# Side-chain changes in a minibinder against an ATP synthase delta/epsilon domain protein

The target is the ATP synthase F1 complex delta/epsilon subunit N-terminal domain-containing protein from the Microgenomates group.

Target sequence: MDTLQVRIVSPKGEVFKGEATAVSSRNSVGNFDILPQHANFVTLVRSEKIVVRLISGKAVEFKYDLAIVHAGLGKVDIYTDVPEEMTAK

Starting binder sequence: MSEEEELEEELEELEVEKKFLKELIDVIELLIKKGQEYLKENKDKLSEEERKQVENYMKVVEKLLKGSKKALEEVEEELEEVEEEMEQ

A model of the two together, with the target as the first chain:
């Protein structure tokens, strides 16, 4: 099974790192899915959920006011602003 | 489709790409500014490991900025070439 190596990074450090089967979100054009074997691609995600589907089948959701999603070479690197949404409570 | 019509379509596609790259660069510069402000506001509160992590983030984002600016320059050069061909 082909997988993606997903990394989400903020100024405070690495928010997430793991293997996934898909990354899904929405940009100014519409919804998009990033699957293994994807082409190189960069997009902006503003205040929309970023859904990471793990190899277990579970989905983990992230949301930032601003994120840059850079996909290429079987990797998805996501650069965010300061993530307040990762603080539980 | 004529050669001129093909050049006009290429011009439009390049202008769309140029607009996107300019927006991307603006966003990247904002992220860099936010990281710098975070370091400044938390200078006395960050451990050396935490400070290093922010600095590493800044280096990665700055590298993305450099690549994006180079891509924009290449698009601008392609636009000039298309415009020159349309004059012939």
């Amino acid at each position: 099974m082909d997988t993606l190596q997903v990394r989400i990074v903020s100024p405070k450090g690495e928010v997430f790192k793991g293997e996934a089967t898909a990354v899904s979100s929405r940009n100014s054009v519409g919804n998009f899915d990033i699957l293994p074997q994807h082409a190189n691609f960069v997009t902006l995600v503003r205040s929309e959920k970023i859904v990471v589907r793990l190899i277990s089948g579970k989905a983990v959701e992230f949301k930032y006011d601003l994120a840059i999603v850079h996909a290429g070479l079987g990797k998805v690197d996501i650069y965010t602003d300061v993530p307040e949404e990762m603080t539980a409570k | 489709m004529s050669e001129e019509e093909e050049l006009e379509e290429e011009l439009e596609e390049l202008e769309v790409e140029k607009k996107f790259l300019k927006e991307l660069i603006d966003v990247i510069e904002l992220l860099i500014k936010k990281g710098q402000e975070y370091l400044k506001e938390n200078k006395d509160k960050l451990s050396e490991e935490e400070r290093k992590q922010v600095e590493n983030y800044m280096k990665v984002v700055e590298k993305l900025l450099k690549g994006s600016k180079k891509a924009l320059e290449e698009v601008e050069e392609e636009l000039e070439e298309v415009e020159e061909e349309m004059e012939q």

All structures and changes in binding described here are computational predictions, not experimental observations.

## The binder's helices and the target's strands

The first round puts tyrosine in place of Phe20 and leucine in place of Val27, both in the binder's first helix. Benchmarked against the starting design, the variant ranks far lower for predicted binding. Phe20 originally rests on the target's Thr43 and Leu44, and Val27 on its Leu44, Leu66 and Ile68. The added bulk may crowd this surface, but the variant cannot be placed reliably and neither change can be blamed alone. The starting sequence remains the working design.

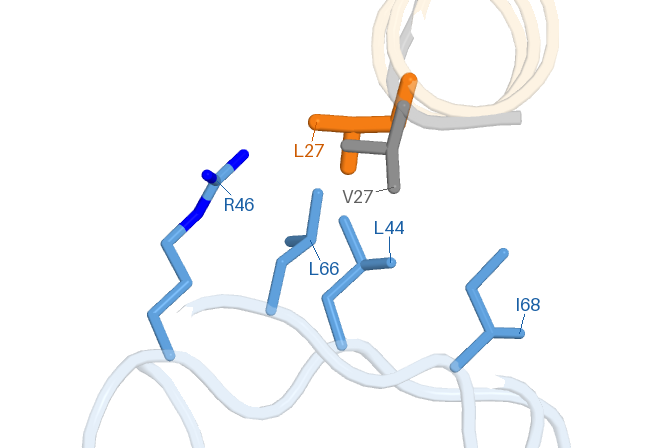
Leucine in place of Val27, laid onto the earlier pose near Leu44, Arg46, Leu66 and Ile68, with the old side chain gray, the new one orange and target residues blue. Here and below, any dashes link polar atoms that lie close in one sampled model; some don't hold up in repeat predictions, and the text doesn't count them.

With aspartate in place of Glu23 and valine in place of Leu24, the modelled interaction in round two loses much of its strength. In the working design, Glu23 lies against the target's Leu44 and forms a salt bridge with Arg46, while Leu24 covers Val42, Leu44 and Ile68. Both replacements keep the chemistry but shorten the reach, and may fall short of these partners. No dependable pose emerges to confirm this.

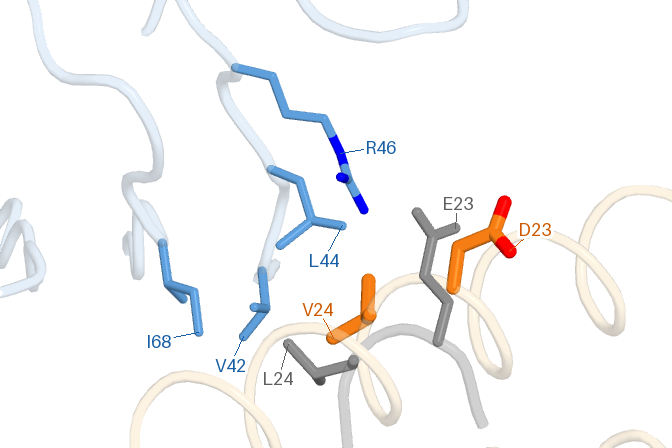
Aspartate in place of Glu23 and valine in place of Leu24, with the target's Val42, Leu44, Arg46 and Ile68.

In round three, tryptophan in place of Tyr57, in the second helix, reads as a loss for predicted binding. Both rings lie against the target's Val9, Ser10 and Pro11, but only tyrosine hydrogen-bonds to the backbone of Thr80 here. Losing that bond may be the cost in this setting, and a new contact between the binder's Tyr38 and the target's Val82 does not make up for it.

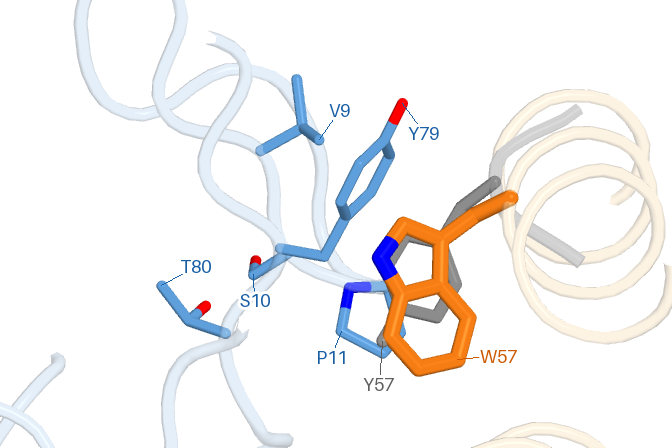
Tryptophan in place of Tyr57, with the target's Val9, Ser10, Pro11, Tyr79 and Thr80.

Round four grafts on phenylalanine in place of Leu30 and valine in place of Leu31, which greatly loosens the predicted grip. Leu30 only grazes the target's Leu66, whereas Leu31 sits against Ile68 and Asp81. Valine could leave a gap and is less suited to a helix than leucine, while phenylalanine could crowd the edge. The variant's position is too uncertain to separate these possibilities.

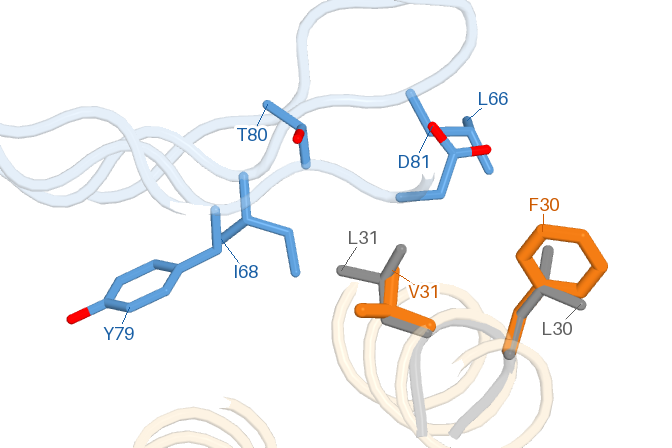
Phenylalanine in place of Leu30 and valine in place of Leu31, with the target's Leu66, Ile68, Tyr79, Thr80 and Asp81.

If the binder takes on aspartate in place of Leu24 and threonine in place of Val27, as in round five, its engagement is expected to be impaired. The pose shifts, and Asp24 merely brushes the target's Ser28 and Leu44. Thr27 keeps Leu44 and hydrogen-bonds to Arg46, but leaves Leu66 and Ile68. The binder's Glu23 loses Leu44 and its salt bridge, although its Leu64 gains Val42. Polar side chains seem a poor match for this hydrophobic patch.

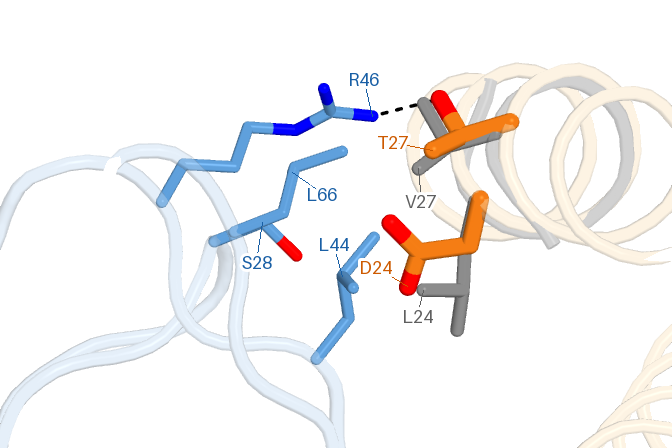
Aspartate in place of Leu24 and threonine in place of Val27, with the old binder laid onto the new pose near the target's Ser28, Leu44, Arg46 and Leu66.

## Binder position 67 and the surface around the target's Thr43

Round six places leucine in the second helix in place of Gly67, and the variant ranks below the working design for predicted binding. Neither residue makes lasting contact with the target, so the contacts do not explain the result.

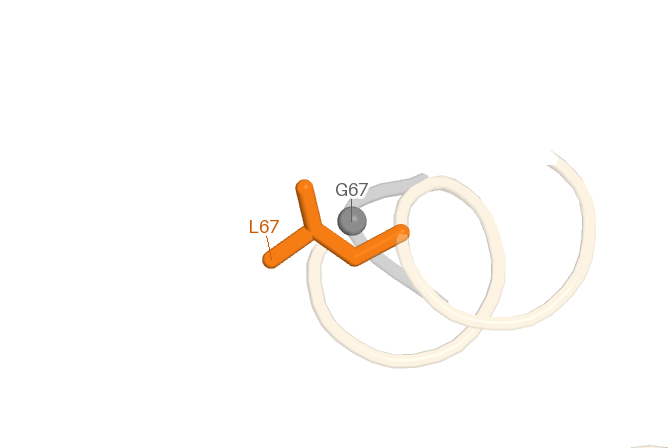
Leucine in place of Gly67, with no target residue near enough to be drawn.

With arginine in place of Phe20 and phenylalanine in place of Leu24, round seven gives a far weaker modelled interaction. A charge replaces the ring that lay on the target's Thr43 and Leu44, and a rigid ring replaces the leucine fitted against Val42, Leu44 and Ile68. Either could disturb the fit, but no trustworthy arrangement is found for the variant.

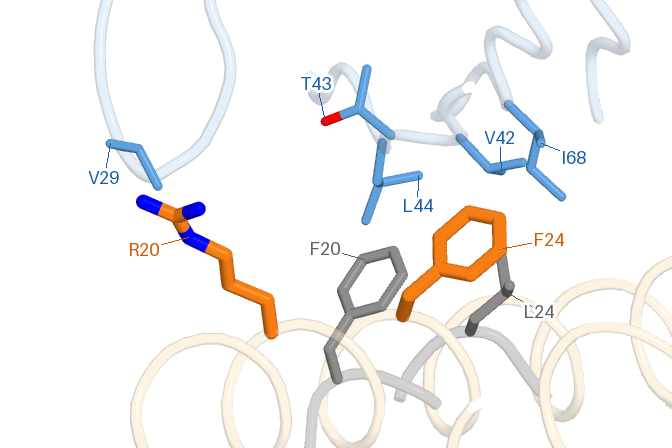
Arginine in place of Phe20 and phenylalanine in place of Leu24, with the target's Val29, Val42, Thr43, Leu44 and Ile68.

Round eight, leucine in place of Phe20 alone, amounts to a gain for predicted binding. The side chain leaves the target's Thr43 and Leu44 for Val29, in a loop, which the binder's Val16 now also touches. Glu23 trades Leu44 and Arg46 for a hydrogen bond to Ser28, Gln53 reaches the target's Lys12, and Leu64 loses Ile68. A smaller hydrophobic residue plausibly lets the helix settle against the loop. This variant becomes the working design.

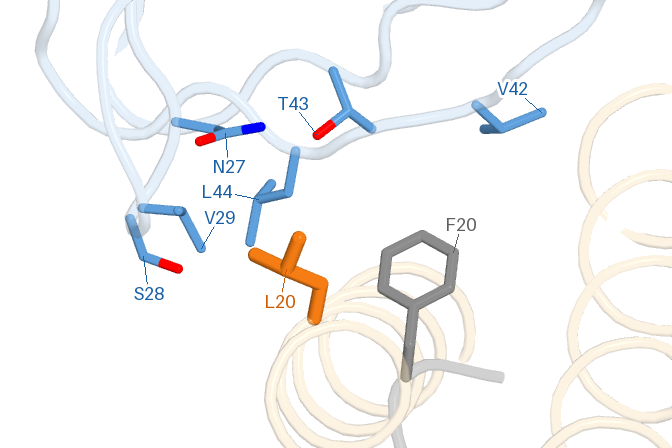
Leucine in place of Phe20, with the target's Asn27, Ser28, Val29, Val42, Thr43 and Leu44.

## The target's Pro11 loop, Tyr79 and Asp81

Adding arginine in place of Tyr38 and asparagine in place of Gln53 in round nine improves the predicted grip. Tyr38 had only skimmed the target's Lys12, whereas Arg38 meets Pro11 and forms a salt bridge with Asp81. Gln53 had rested on Lys12 and Gly13, and the shorter Asn53 hydrogen-bonds to the Lys12 backbone. The binder's Val54 also gains a backbone-to-backbone hydrogen bond with Pro11, and its Tyr57 now lies against Thr80. Better polar pairing with these loops probably helps, though the credit cannot be divided. Both changes are carried forward.

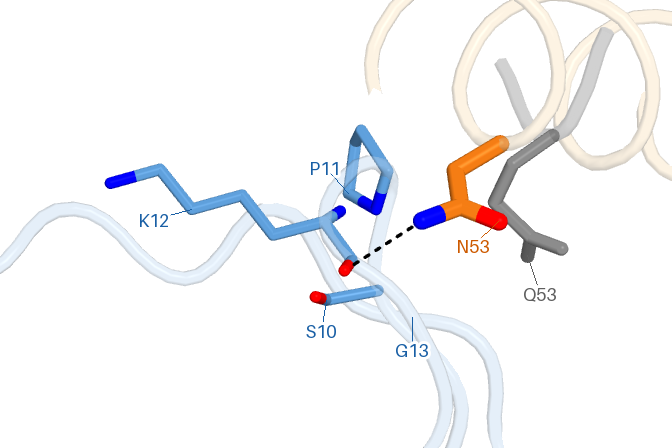
Asparagine in place of Gln53, with the target's Ser10, Pro11, Lys12 and Gly13.

Round ten combines lysine in place of Glu48, tryptophan in place of Tyr57 and leucine in place of Val61, and engagement is expected to be enhanced. Position 48 stays clear of the target. Trp57 retains the tyrosine's contacts with Val9, Ser10, Pro11, Tyr79 and Thr80, adds Asp81, and this time keeps the hydrogen bond to the Thr80 backbone. Leu61 reaches Tyr79, which valine did not. Elsewhere, Leu24 gains the target's Thr43, while Arg38 comes close to the like-charged Lys12.

The contrast with round three suggests that the value of tryptophan depends on its surroundings, although its own contribution is not isolated here. All three changes enter the working design.

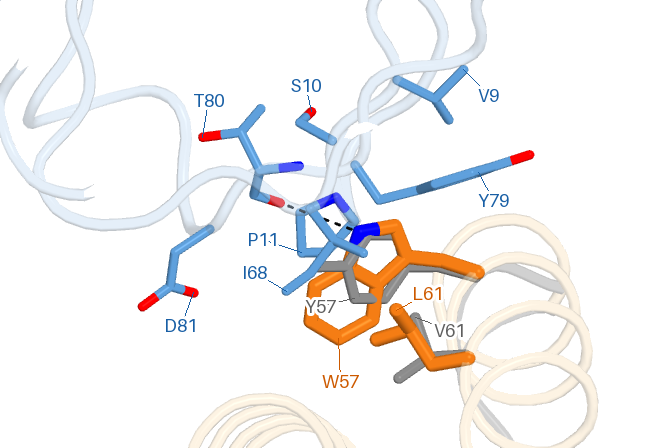
Tryptophan in place of Tyr57 and leucine in place of Val61, with the target's Val9, Ser10, Pro11, Ile68, Tyr79, Thr80 and Asp81.

## The hydrophobic face and its margins

In round eleven, a variant with lysine in place of Val16 and tryptophan in place of Leu31 ranks about level with the working design for predicted binding. Lysine touches the target's Val29 as valine did. Tryptophan keeps Ile68 and Asp81 and spreads onto Leu66, Tyr79 and Thr80. The binder's Leu20 gains Asn27, and Arg38 pairs with Asp81 away from Lys12, but Leu24 loses Thr43 and Leu44. The gains and losses may cancel, and neither change is kept.

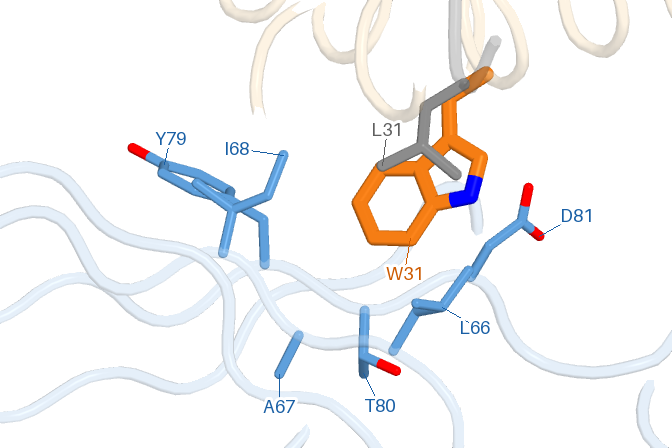
Tryptophan in place of Leu31, with the target's Leu66, Ala67, Ile68, Tyr79, Thr80 and Asp81.

With lysine in place of Val16, alanine in place of Lys63 and leucine in place of Gly67, the modelled interaction in round twelve roughly keeps its strength. Lys16 again meets the target's Val29, presumably through the hydrocarbon part of its side chain, and Leu20 again gains Asn27. Positions 63 and 67 stay off the target. The contacts do not show why the penalty that Leu67 carried in round six is not apparent here. The working design is unchanged.

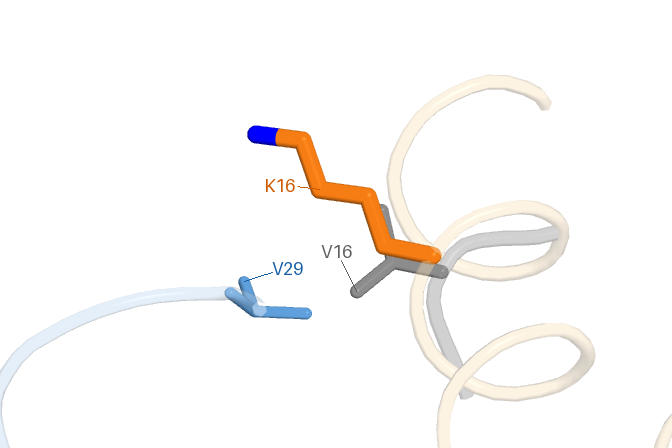
Lysine in place of Val16, beside the target's Val29.

Glycine in place of Ile28, in round thirteen, counts as a loss for predicted binding. Isoleucine lies against the target's Ile68, which glycine scarcely reaches. The likely cost is the missing hydrophobic contact, perhaps compounded by glycine's tendency to destabilize helices.

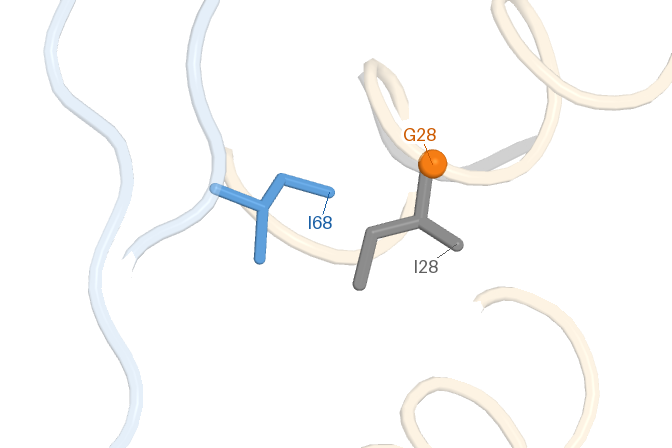
Glycine in place of Ile28, beside the target's Ile68.

Grafting on tyrosine in place of Leu21 in round fourteen leaves the predicted grip essentially unchanged. Neither side chain holds a contact with the target, so the ring apparently has little to offer there, and it is not adopted.

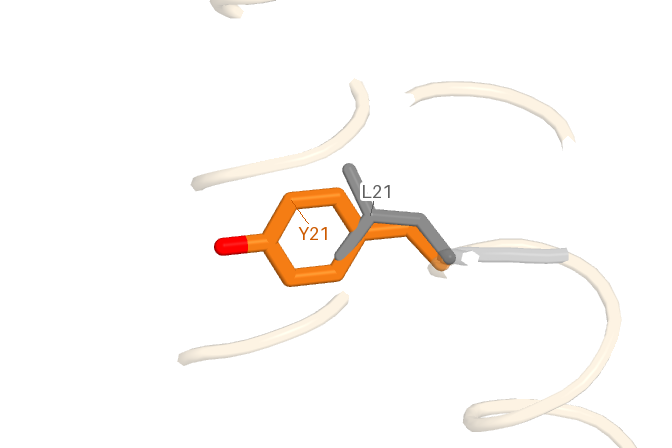
Tyrosine in place of Leu21, with no target residue near enough to be drawn.

If the binder takes on proline in place of Leu20, tyrosine in place of Glu23 and glutamate in place of Leu24, as in round fifteen, engagement is expected to be severely impaired. In the working design, Leu20 touches the target's Val29, and Leu24 covers Val42, Thr43, Leu44 and Ile68. Glu23 hydrogen-bonds to Ser28 and by now has regained Leu44 and the Arg46 salt bridge. Proline may kink the helix, tyrosine cannot form that bridge, and glutamate brings charge to a hydrophobic surface. Without a reliable pose, each explanation remains conjecture.

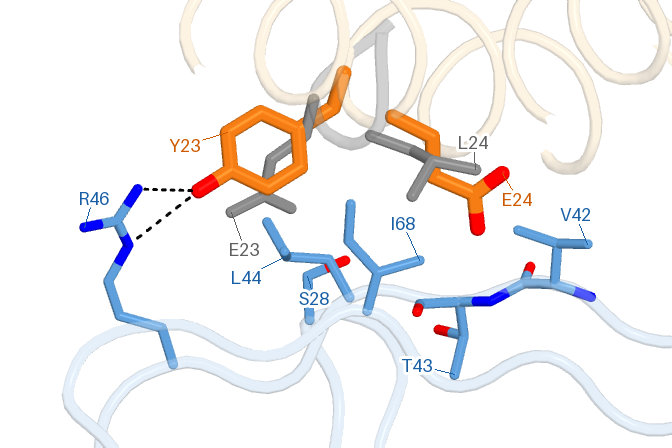
Tyrosine in place of Glu23 and glutamate in place of Leu24, with the target's Ser28, Val42, Thr43, Leu44, Arg46 and Ile68.

Round sixteen tests alanine in place of Lys63 alone, and the variant ranks about equally with the working design for predicted binding. Neither residue engages the target steadily, which is consistent with the lack of effect. Lysine is retained.

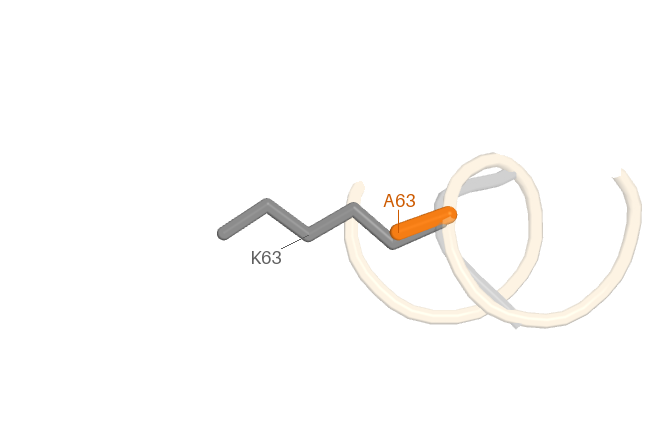
Alanine in place of Lys63, with no target residue near enough to be drawn.

## The interface as a whole

The best design is the one from round ten, carrying Leu20, Arg38, Lys48, Asn53, Trp57 and Leu61. Its predicted binding ranks far above that of the starting design, and its interface is modelled with confidence.

Final binder sequence: MSEEEELEEELEELEVEKKLLKELIDVIELLIKKGQERLKENKDKLSKEERKNVENWMKVLEKLLKGSKKALEEVEEELEEVEEEMEQ

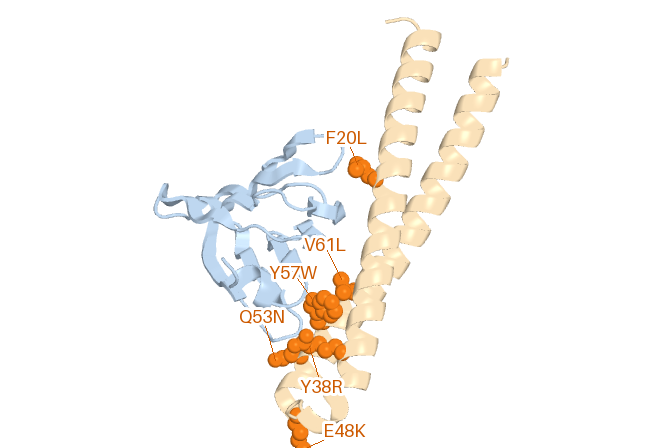
The final complex, with the target pale blue, the binder pale orange and the side chains that differ from the start as orange spheres.

On the first helix, the predictions favor aliphatic side chains at binder positions 24, 27, 28 and 31, covering the target's Val42, Leu44, Leu66 and Ile68, and leucine at 20 against Val29. Polar partners border this patch: the binder's Glu23 meets Ser28 and Arg46, and its Lys34 pairs with Asp81.

On the second helix, they favor an aromatic residue at 57 that lies along the target's Val9 to Pro11 and hydrogen-bonds to the Thr80 backbone. Hydrophobic residues at 60, 61 and 64 surround Tyr79, while Asn53 and the backbone of Val54 hydrogen-bond to the Pro11 loop. Arg38 is a less certain asset, since in the final complex it sits near the like-charged Lys12 rather than bridging to Asp81.

The predictions argue against glycine at 28 and, on the evidence of combined changes only, against shortening, enlarging or charging Leu24, making position 27 polar, or placing proline or arginine at 20. The changes tried at 16, 21 and 63 offer no predicted advantage, and the outcomes for tryptophan at 57 and leucine at 67 differ with the rest of the binder's sequence.